User: The target is an ACT domain-containing protein from Acidithiobacillus.

Target sequence: MDSLDCDALPEQIITLIVRDEPGTLFLISSVFSNRGISMRSIHLHEEPVLRHGLSCTRLVIRFFGEDGRKKIISRLLSRLDCVIESSVSG

Starting antibody Fv, numbered sequentially along each chain: VH: QVQLEQSGAEVKKPGSSVKVSCKASGPNAIPLYQSWVRQAPGQGLEWMGRIAPSYGIANYAQKFQGRVTFTADKSTATSYMELRSLKSEDTAVYYCARDVLSPGEVDKIVWGLGTTVTVSS VL: DIVMTQSPLSLPVIPGEPASISCRSSQSLLNSNGTNKLDWYLQKPGQSPQLLIYLAEYRQSGVPDRFSGSGSGTDFTLTISRVEAEDVGVYYCLQYLQHPSKTFGGGTKLEIK

Modelled complex:
């Protein structure tokens, strides 16, 4: 029996600045759900952020996946009207 | 594939209102946003605003603020655009367009065929 | 308040030759993550608009390889490497940097000589 283990998928982190409006979390989570990706955690920062006069919230999302999946998810999230900024950290 | 069916052409008098419907049909696709876009005869495209159909949350272009209302009825998969205090300058084709998520694809944008609204005295 | 300016207004072409359409914005469309919030649309005669290019450079699914988008900041170009008869219509750029506001350019009519 080979001693090879299945590799664990790396943990990915996406940070967003999003509009503070009803349904924002549903739309964002739908991007992940549609791609079959379970979010490990979602953290909303309590301190509001202003962008172009809009009340916004910082959102940190963690999920398991390859870097390619992170790029695709980040690109899809960037098309949402509720997503003002996105950054990738790893 | 998701398809958008819009209501029929309308002829209106100045000062009245019009309500255009946009009904979605087709396979499982999660709607993200739906825009309303108009095009006056011989002119370019003009963005009027958007609605998030799942929640009925709308934002309007400044030009239309106070004159237009977007609504959505999830039970019938139908959205509506109501434009009030019509003027001759509102004569245009009105399009709905949905940004949807489809399994296995990058997002899609689906357009209705347009609804002609004519405002004449 | 972002103004979008397209040129030329009309673009007659010979089939098989390249075509290039320009779009300029009054403000940079470059987002903090390095993407440009600009799409390109084609409206063929008698049809609804269709998305060609999103985020300035990415082809939408089903769009032929002869279409490409380039540029960054305030200056953007749509290029058709070899124009075909089916490419006739009006091309629009669309900015969406300042959510929820969006603005179309004035359009560029591509027509066969």
């Amino acid at each position: 029996m080979d001693s090879l283990d299945c590799d664990a998928l790396p943990e990915q982190i996406i940070t967003l600045i999003v509009r503070d409006e009803p349904g924002t979390l549903f739309l964002i989570s739908s991007v992940f759900s549609n791609r079959g990706i379970s979010m490990r955690s979602i953290h909303l920062h309590e301190e509001p952020v202003l962008r172009h006069g809009l009340s916004c919230t910082r959102l940190v999302i963690r999920f398991f996946g390859e870097d390619g999946r992170k790029k695709i998810i980040s690109r899809l999230l960037s098309r949402l009207d509720c997503v003002i900024e996105s950054s990738v950290s790893g | 594939q998701v398809q958008l069916e819009q209501s029929g052409a309308e002829v209106k008098k100045p000062g009245s209102s019009v309500k255009v419907s946009c009904k979605a049909s087709g396979p499982n696709a999660i709607p993200l946003y739906q825009s309303w876009v108009r095009q006056a005869p011989g002119q370019g495209l003009e963005w009027m605003g958007r609605i998030a159909p799942s929640y009925g949350i709308a934002n309007y272009a400044q030009k239309f603020q106070g004159r237009v209302t977007f609504t959505a009825d999830k039970s019938t998969a139908t959205s509506y655009m109501e434009l009030r205090s019509l003027k001759s300058e509102d004569t245009a084709v009105y399009y709905c367009a949905r940004d949807v998520l489809s399994p296995g694809e990058v997002d899609k944008i689906v357009w209705g065929l347009g609804t002609t609204v004519t405002v004449s005295s | 308040d972002i103004v979008m300016t397209q040129s030329p207004l009309s673009l007659p072409v010979i089939p098989g030759e390249p075509a290039s359409i320009s779009c300029r914005s009054s403000q940079s469309l470059l987002n903090s993550n390095g993407t440009n919030k600009l799409d390109w649309y084609l409206q063929k005669p008698g049809q609804s608009p269709q998305l060609l290019i999103y985020l300035a450079e990415y082809r939408q699914s089903g769009v032929p390889d002869r279409f490409s988008g380039s540029g960054s900041g305030t200056d953007f170009t749509l290029t058709i490497s070899r124009v075909e008869a089916e490419d006739v219509g009006v091309y629009y750029c669309l900015q969406y940097l300042q959510h929820p506001s969006k603005t179309f350019g004035g359009g560029t009519k591509l027509e066969i000589k």

Expert: All structures and binding changes discussed here come from computation, not measurement.

User: What does heavy-chain S102N with light-chain Y54M+Q98R do?

Expert: Predicted affinity is essentially unchanged, so the starting design stays the baseline. Heavy-chain position 102 only brushes target N34 either way, and light-chain M54 rests against target R79 as the tyrosine did. Light-chain R98 adds a hydrogen bond to target H52, but light-chain H99 loses contact with target I84 and the D81 backbone. Gains and losses may cancel.

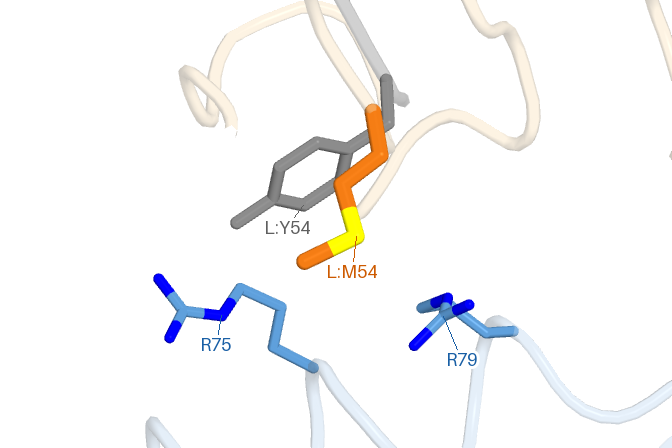
Light-chain Y54M near target R75 and R79, with the old side chain gray, the new one orange and target residues blue. The close-ups each come from a single predicted structure, whose polar contacts are dashed; the description keeps to bonds found in a majority of the models.

User: What about heavy-chain R50S+N59Q+L101W?

Expert: This variant is predicted to bind worse and is dropped. In the baseline, heavy-chain R50 forms salt bridges with target E21 and D81, N59 grazes target R19, and L101 lies against target S30, V31 and N34. Serine cannot supply those charge pairs, which may matter, but the variant cannot be placed reliably on the target, so the cause is uncertain.

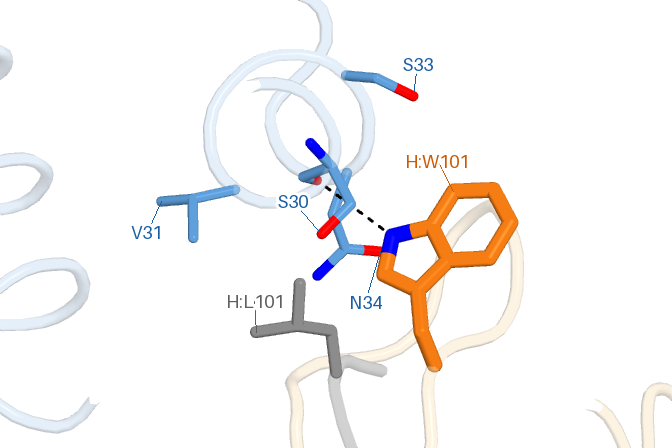
Heavy-chain L101W with target S30, V31, S33 and N34.

User: And heavy-chain I30F alone?

Expert: The mutation is expected to reduce affinity, so isoleucine stays. This CDR-H1 residue sits against S30 in a target helix. An aromatic ring may fit poorly there, though without a trustworthy model of the complex that is only a guess.

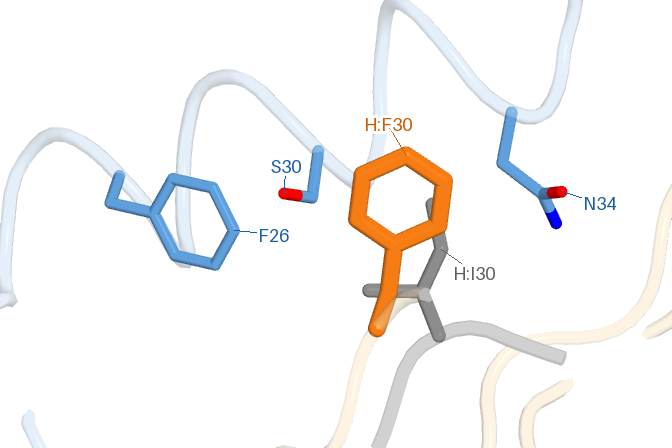
Heavy-chain I30F with target F26, S30 and N34.

User: How does light-chain N31L fare?

Expert: The modelled interaction gets stronger, and this becomes the baseline. In CDR-L1, asparagine only skims target I84 and E85, whereas leucine settles against target S78. The heavy chain adjusts too: L32 trades target L80 for L27, and Y33 gives up packing against target L80 and D81 while gaining a hydrogen bond to E21. The benefit could come from leucine's closer fit or from this wider shift.

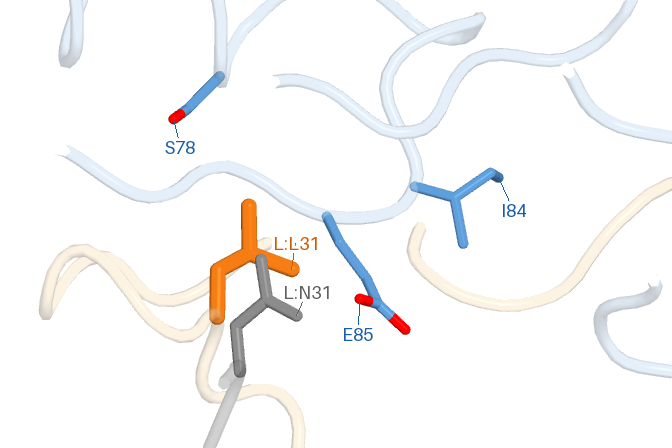
Light-chain N31L with target S78, I84 and E85.

User: What happens with heavy-chain G104N?

Expert: Predicted binding stays about level, and glycine is kept. This CDR-H3 position is at the fringe of target N34, and asparagine finds no lasting partner. A salt bridge appears between heavy-chain D99 and target R79, without any clear net benefit.

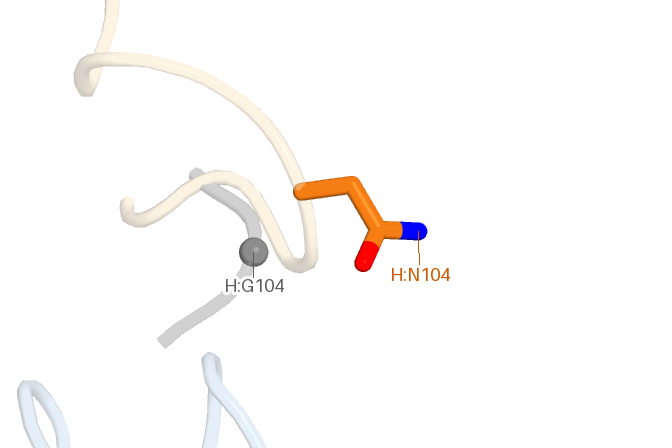
Heavy-chain G104N, with the old binder laid onto the new pose and no target residue close enough to draw.

User: What about heavy-chain A52I with light-chain Y58F?

Expert: The pair makes a better predicted binder, and both mutations join the baseline. Heavy-chain A52, in CDR-H2, has no consistent contact, but isoleucine reaches target L27, a natural hydrophobic match. Heavy-chain Y33 also regains its packing against target L80 and D81. Light-chain position 58 leans on target R75 with or without its hydroxyl. Isoleucine looks the likelier contributor, though this variant cannot separate them.

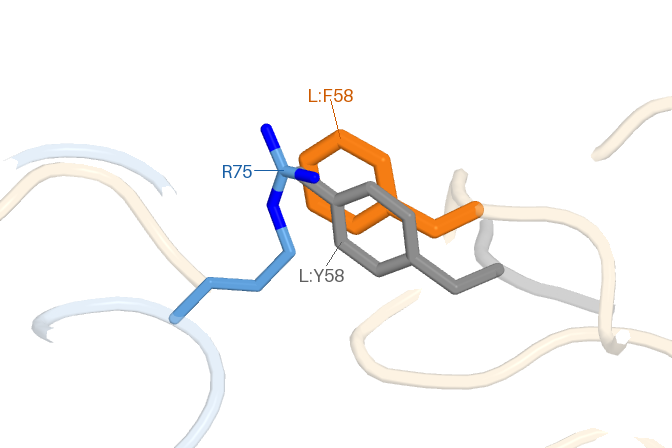
Light-chain Y58F beside target R75.

User: And light-chain F58E+H99G?

Expert: The predicted effect is negative, so the baseline holds. Light-chain E58 keeps the contact with target R75 and adds a salt bridge. In CDR-L3, however, H99 had been hydrogen bonding to target R19 and lying against R19 and L54, and glycine leaves only faint contact. Removing that side chain plausibly costs more than the new charge pair returns.

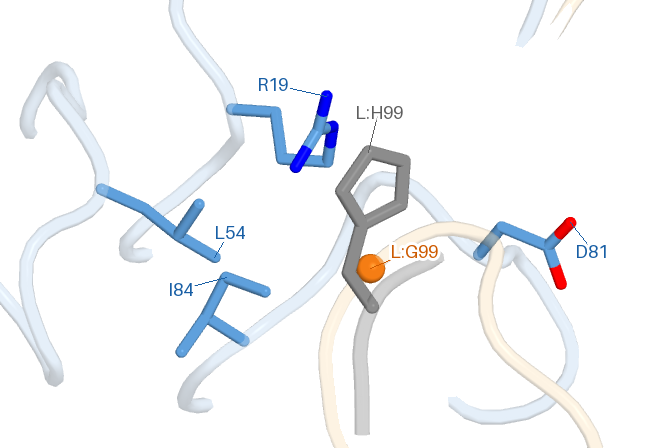
Light-chain H99G with target R19, L54, D81 and I84.

User: What does heavy-chain I109L with light-chain L31F do?

Expert: It is a poorer predicted binder, and neither mutation is kept. Heavy-chain position 109 goes from marginal contact with target R79 to nothing steady. Light-chain F31 touches more than leucine, extending from target S78 across V83 to S86. Meanwhile, salt bridges disappear between heavy-chain R50 and target E21 and between heavy-chain D107 and target R35, though D107 gains one with R79. The ring may shift the fit, but either mutation could be responsible.

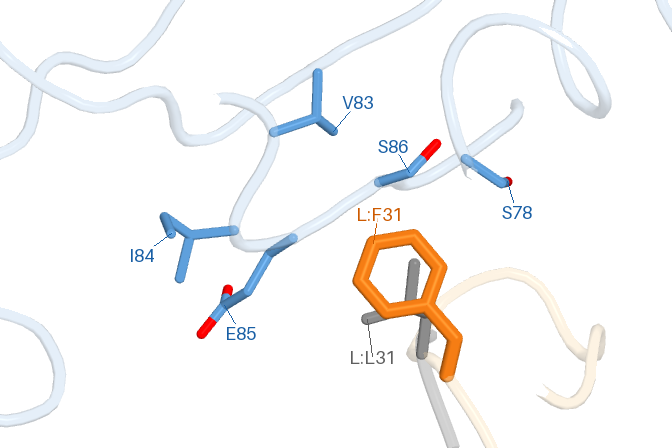
Light-chain L31F with target S78, V83, I84, E85 and S86.

User: What if light-chain F58Y restores the tyrosine?

Expert: Expected affinity hardly moves, and F58 stays. Either ring in this CDR-L2 position rests against target R75, so the hydroxyl seems unimportant. That points to heavy-chain A52I as the source of the earlier paired gain.

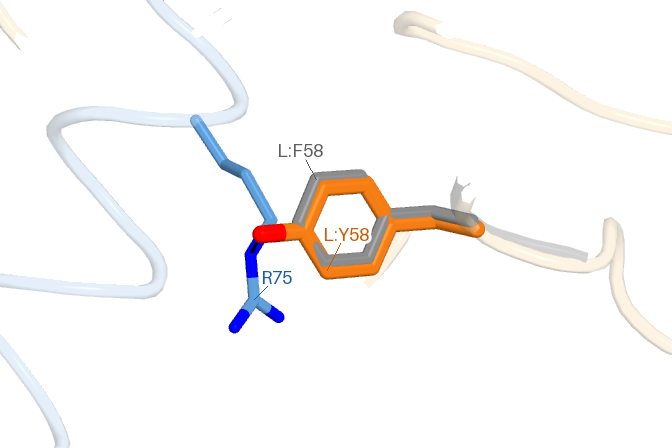
Light-chain F58Y beside target R75.

User: How does heavy-chain L101W do by itself?

Expert: The predicted effect is neutral, so leucine remains. In CDR-H3, leucine contacts target S30 and N34, while tryptophan contacts N34 and R35, apparently an even exchange. This tolerance suggests that R50S or N59Q drove the earlier heavy-chain triple's decline, although the baseline has changed since.

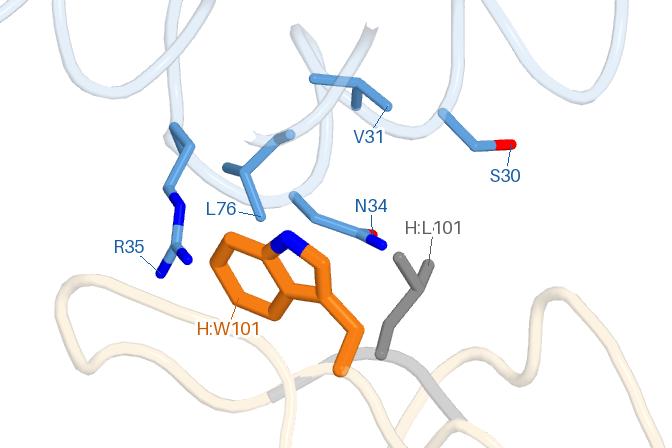
Heavy-chain L101W with target S30, V31, N34, R35 and L76.

User: What about heavy-chain L32F with light-chain Y54L?

Expert: Together they are expected to reduce affinity and are set aside. Heavy-chain F32 keeps target L27 and adds L80. Light-chain Y54, a framework residue, spans target R75 and R79, whereas leucine reaches only R79. Heavy-chain D107 also loses its salt bridge to target R35. The lost tyrosine may contribute, but methionine there was part of a neutral variant, so a ring is not clearly required.

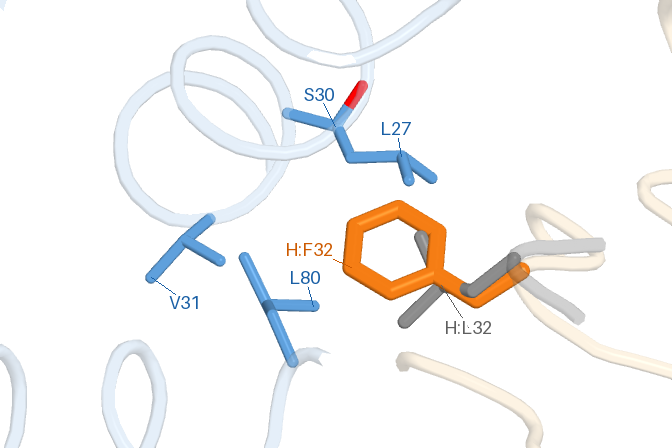
Heavy-chain L32F with target L27, S30, V31 and L80.

User: And heavy-chain Y33F with light-chain Y54V+H99R?

Expert: The modelled interaction gets weaker, leaving the baseline in place. Heavy-chain Y33 nestles against target L27, L80 and D81 and hydrogen bonds to the backbone of D81 and C82. Phenylalanine, lacking the hydroxyl, loses those bonds and most of the packing. Light-chain V54 no longer reaches target R75, and light-chain R99 loses target R19, perhaps through charge repulsion, while scarcely meeting L54. Each mutation removes contact, so any could contribute.

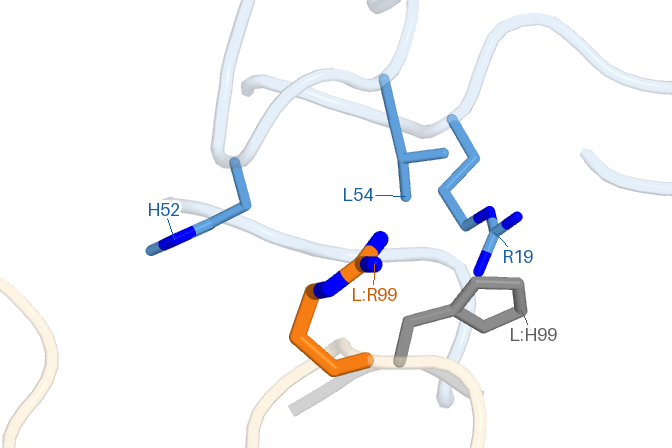
Light-chain H99R with target R19, H52 and L54.

User: What happens with heavy-chain Y33P and light-chain F58Y?

Expert: This combination is predicted to bind worse and is not adopted. Heavy-chain P33 retains only target L27, giving up L80, D81 and the backbone hydrogen bonds. Light-chain Y58 still meets target R75 and was neutral alone, so the decline most likely comes from replacing heavy-chain Y33. Proline may also alter the shape of CDR-H1.

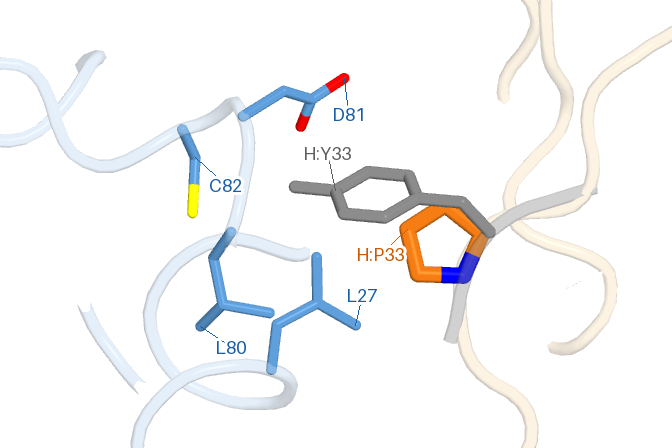
Heavy-chain Y33P with target L27, L80, D81 and C82.

User: How about heavy-chain D99Q+S102G with light-chain L97Y?

Expert: These are expected to enhance affinity greatly, and all three enter the baseline. Heavy-chain D99 has no stable contact by this stage, and glutamine only grazes target R79. Heavy-chain position 102 exchanges a backbone hydrogen bond to target N34 for slight contact with N34 and R35. Light-chain L97 skims target I84, while tyrosine lies against target H52.

Elsewhere, heavy-chain D107 gains packing and a salt bridge with target R79, and light-chain K37 meets target S78, although heavy-chain R50 loses its salt bridge to target D81. Removing a nearby acid and adding a flexible glycine may let CDR-H3 settle around R79. Still, the direct contacts hardly explain so large a gain, and no single mutation can take the credit.

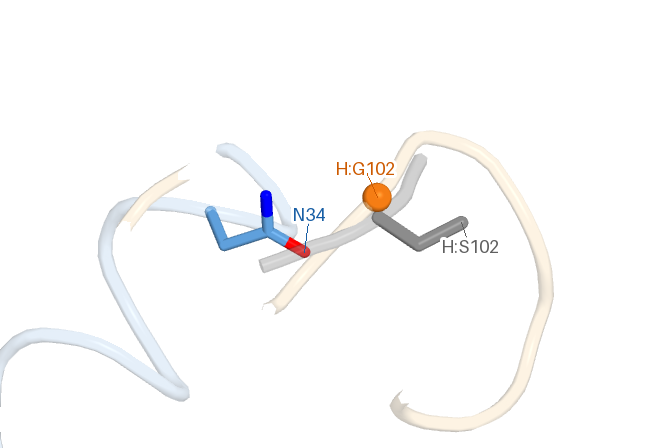
Heavy-chain S102G near target N34.

User: What does light-chain H99Y do?

Expert: The predicted effect is positive, making this the new baseline. Histidine hydrogen bonds to target R19 and E21 and touches R19, L54, D81 and I84. Tyrosine gives up the bond to R19 but keeps the rest and extends its packing to E21 and C82. Heavy-chain R50 also switches its salt bridge from target E21 to D81. A larger ring with a polar tip seems to suit this mix of charged and hydrophobic residues, where glycine and arginine made little contact.

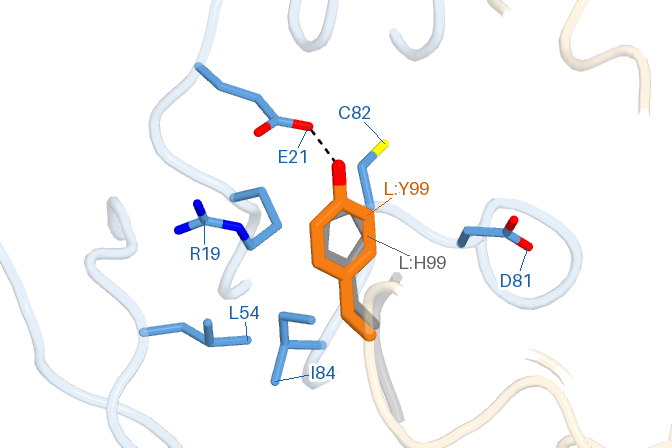
Light-chain H99Y with target R19, E21, L54, D81, C82 and I84.

User: And heavy-chain R50Q+I52P+D107S?

Expert: The variant is a much poorer predicted binder, and the baseline stands. Heavy-chain Q50 replaces the salt bridge to target D81 with a hydrogen bond. P52 loses isoleucine's contact with target G23, F26 and L27. S107 offers only a backbone hydrogen bond to target R79 in place of a salt bridge and packing, and light-chain D39 and Y96 lose their bonds to R79 too. Weakening charged and hydrophobic anchors together probably explains the large drop, though their shares are unknown.

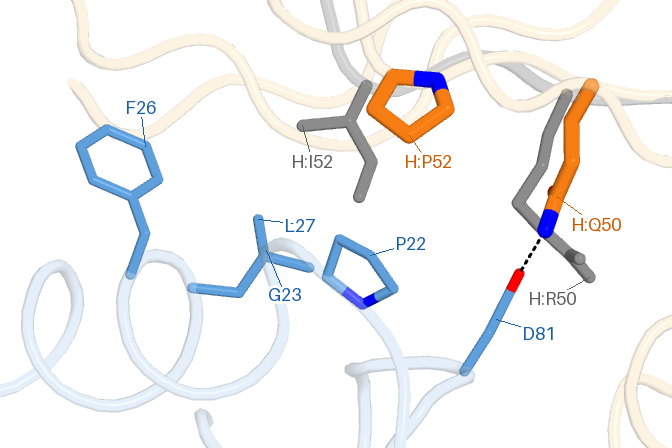
Heavy-chain I52P and R50Q with target P22, G23, F26, L27 and D81.

User: Which design comes out best overall?

Expert: It carries heavy-chain A52I+D99Q+S102G and light-chain N31L+Y58F+L97Y+H99Y. It is predicted to bind far better than the start, with a confidently modelled interface.

Its sequence is: VH: QVQLEQSGAEVKKPGSSVKVSCKASGPNAIPLYQSWVRQAPGQGLEWMGRIIPSYGIANYAQKFQGRVTFTADKSTATSYMELRSLKSEDTAVYYCARQVLGPGEVDKIVWGLGTTVTVSS VL: DIVMTQSPLSLPVIPGEPASISCRSSQSLLLSNGTNKLDWYLQKPGQSPQLLIYLAEFRQSGVPDRFSGSGSGTDFTLTISRVEAEDVGVYYCLQYYQYPSKTFGGGTKLEIK

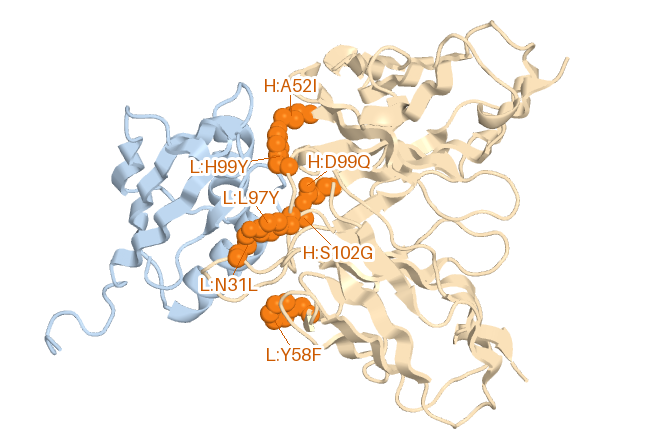
The whole final complex, with the target pale blue, the binder pale orange and side chains that differ from the start as orange spheres.

User: What does this target want from a binder?

Expert: The predictions favor hydrophobic cover over target G23, F26 and L27, supplied by heavy-chain I52 with help from L32 and Y55. They favor tyrosine at heavy-chain 33, which touches target L27 and L80 while bonding to the C82 backbone, and at light-chain 99, which spans target R19, E21, L54 and I84. Leucine at light-chain 31 suits target S78, beside the hydrogen bonds that light-chain N33 makes to target S74, S78 and S86.

Opposite charges surround the central charged residues: heavy-chain D107 and light-chain D39 meet target R79, while heavy-chain R50 and light-chain K102 meet target D81. Heavy-chain Q99 and G102 with light-chain Y97 are supported only as a set. There is latitude for phenylalanine or tyrosine at light-chain 58, and leucine or tryptophan at heavy-chain 101.

The predictions argue against phenylalanine at heavy-chain 30 and proline at heavy-chain 33. Less certainly, since the mutations came in groups, they discourage stripping the charges from heavy-chain 50 and 107, putting proline at heavy-chain 52, or using glycine or arginine at light-chain 99. An added contact or salt bridge is not enough to improve predicted binding when established ones are lost.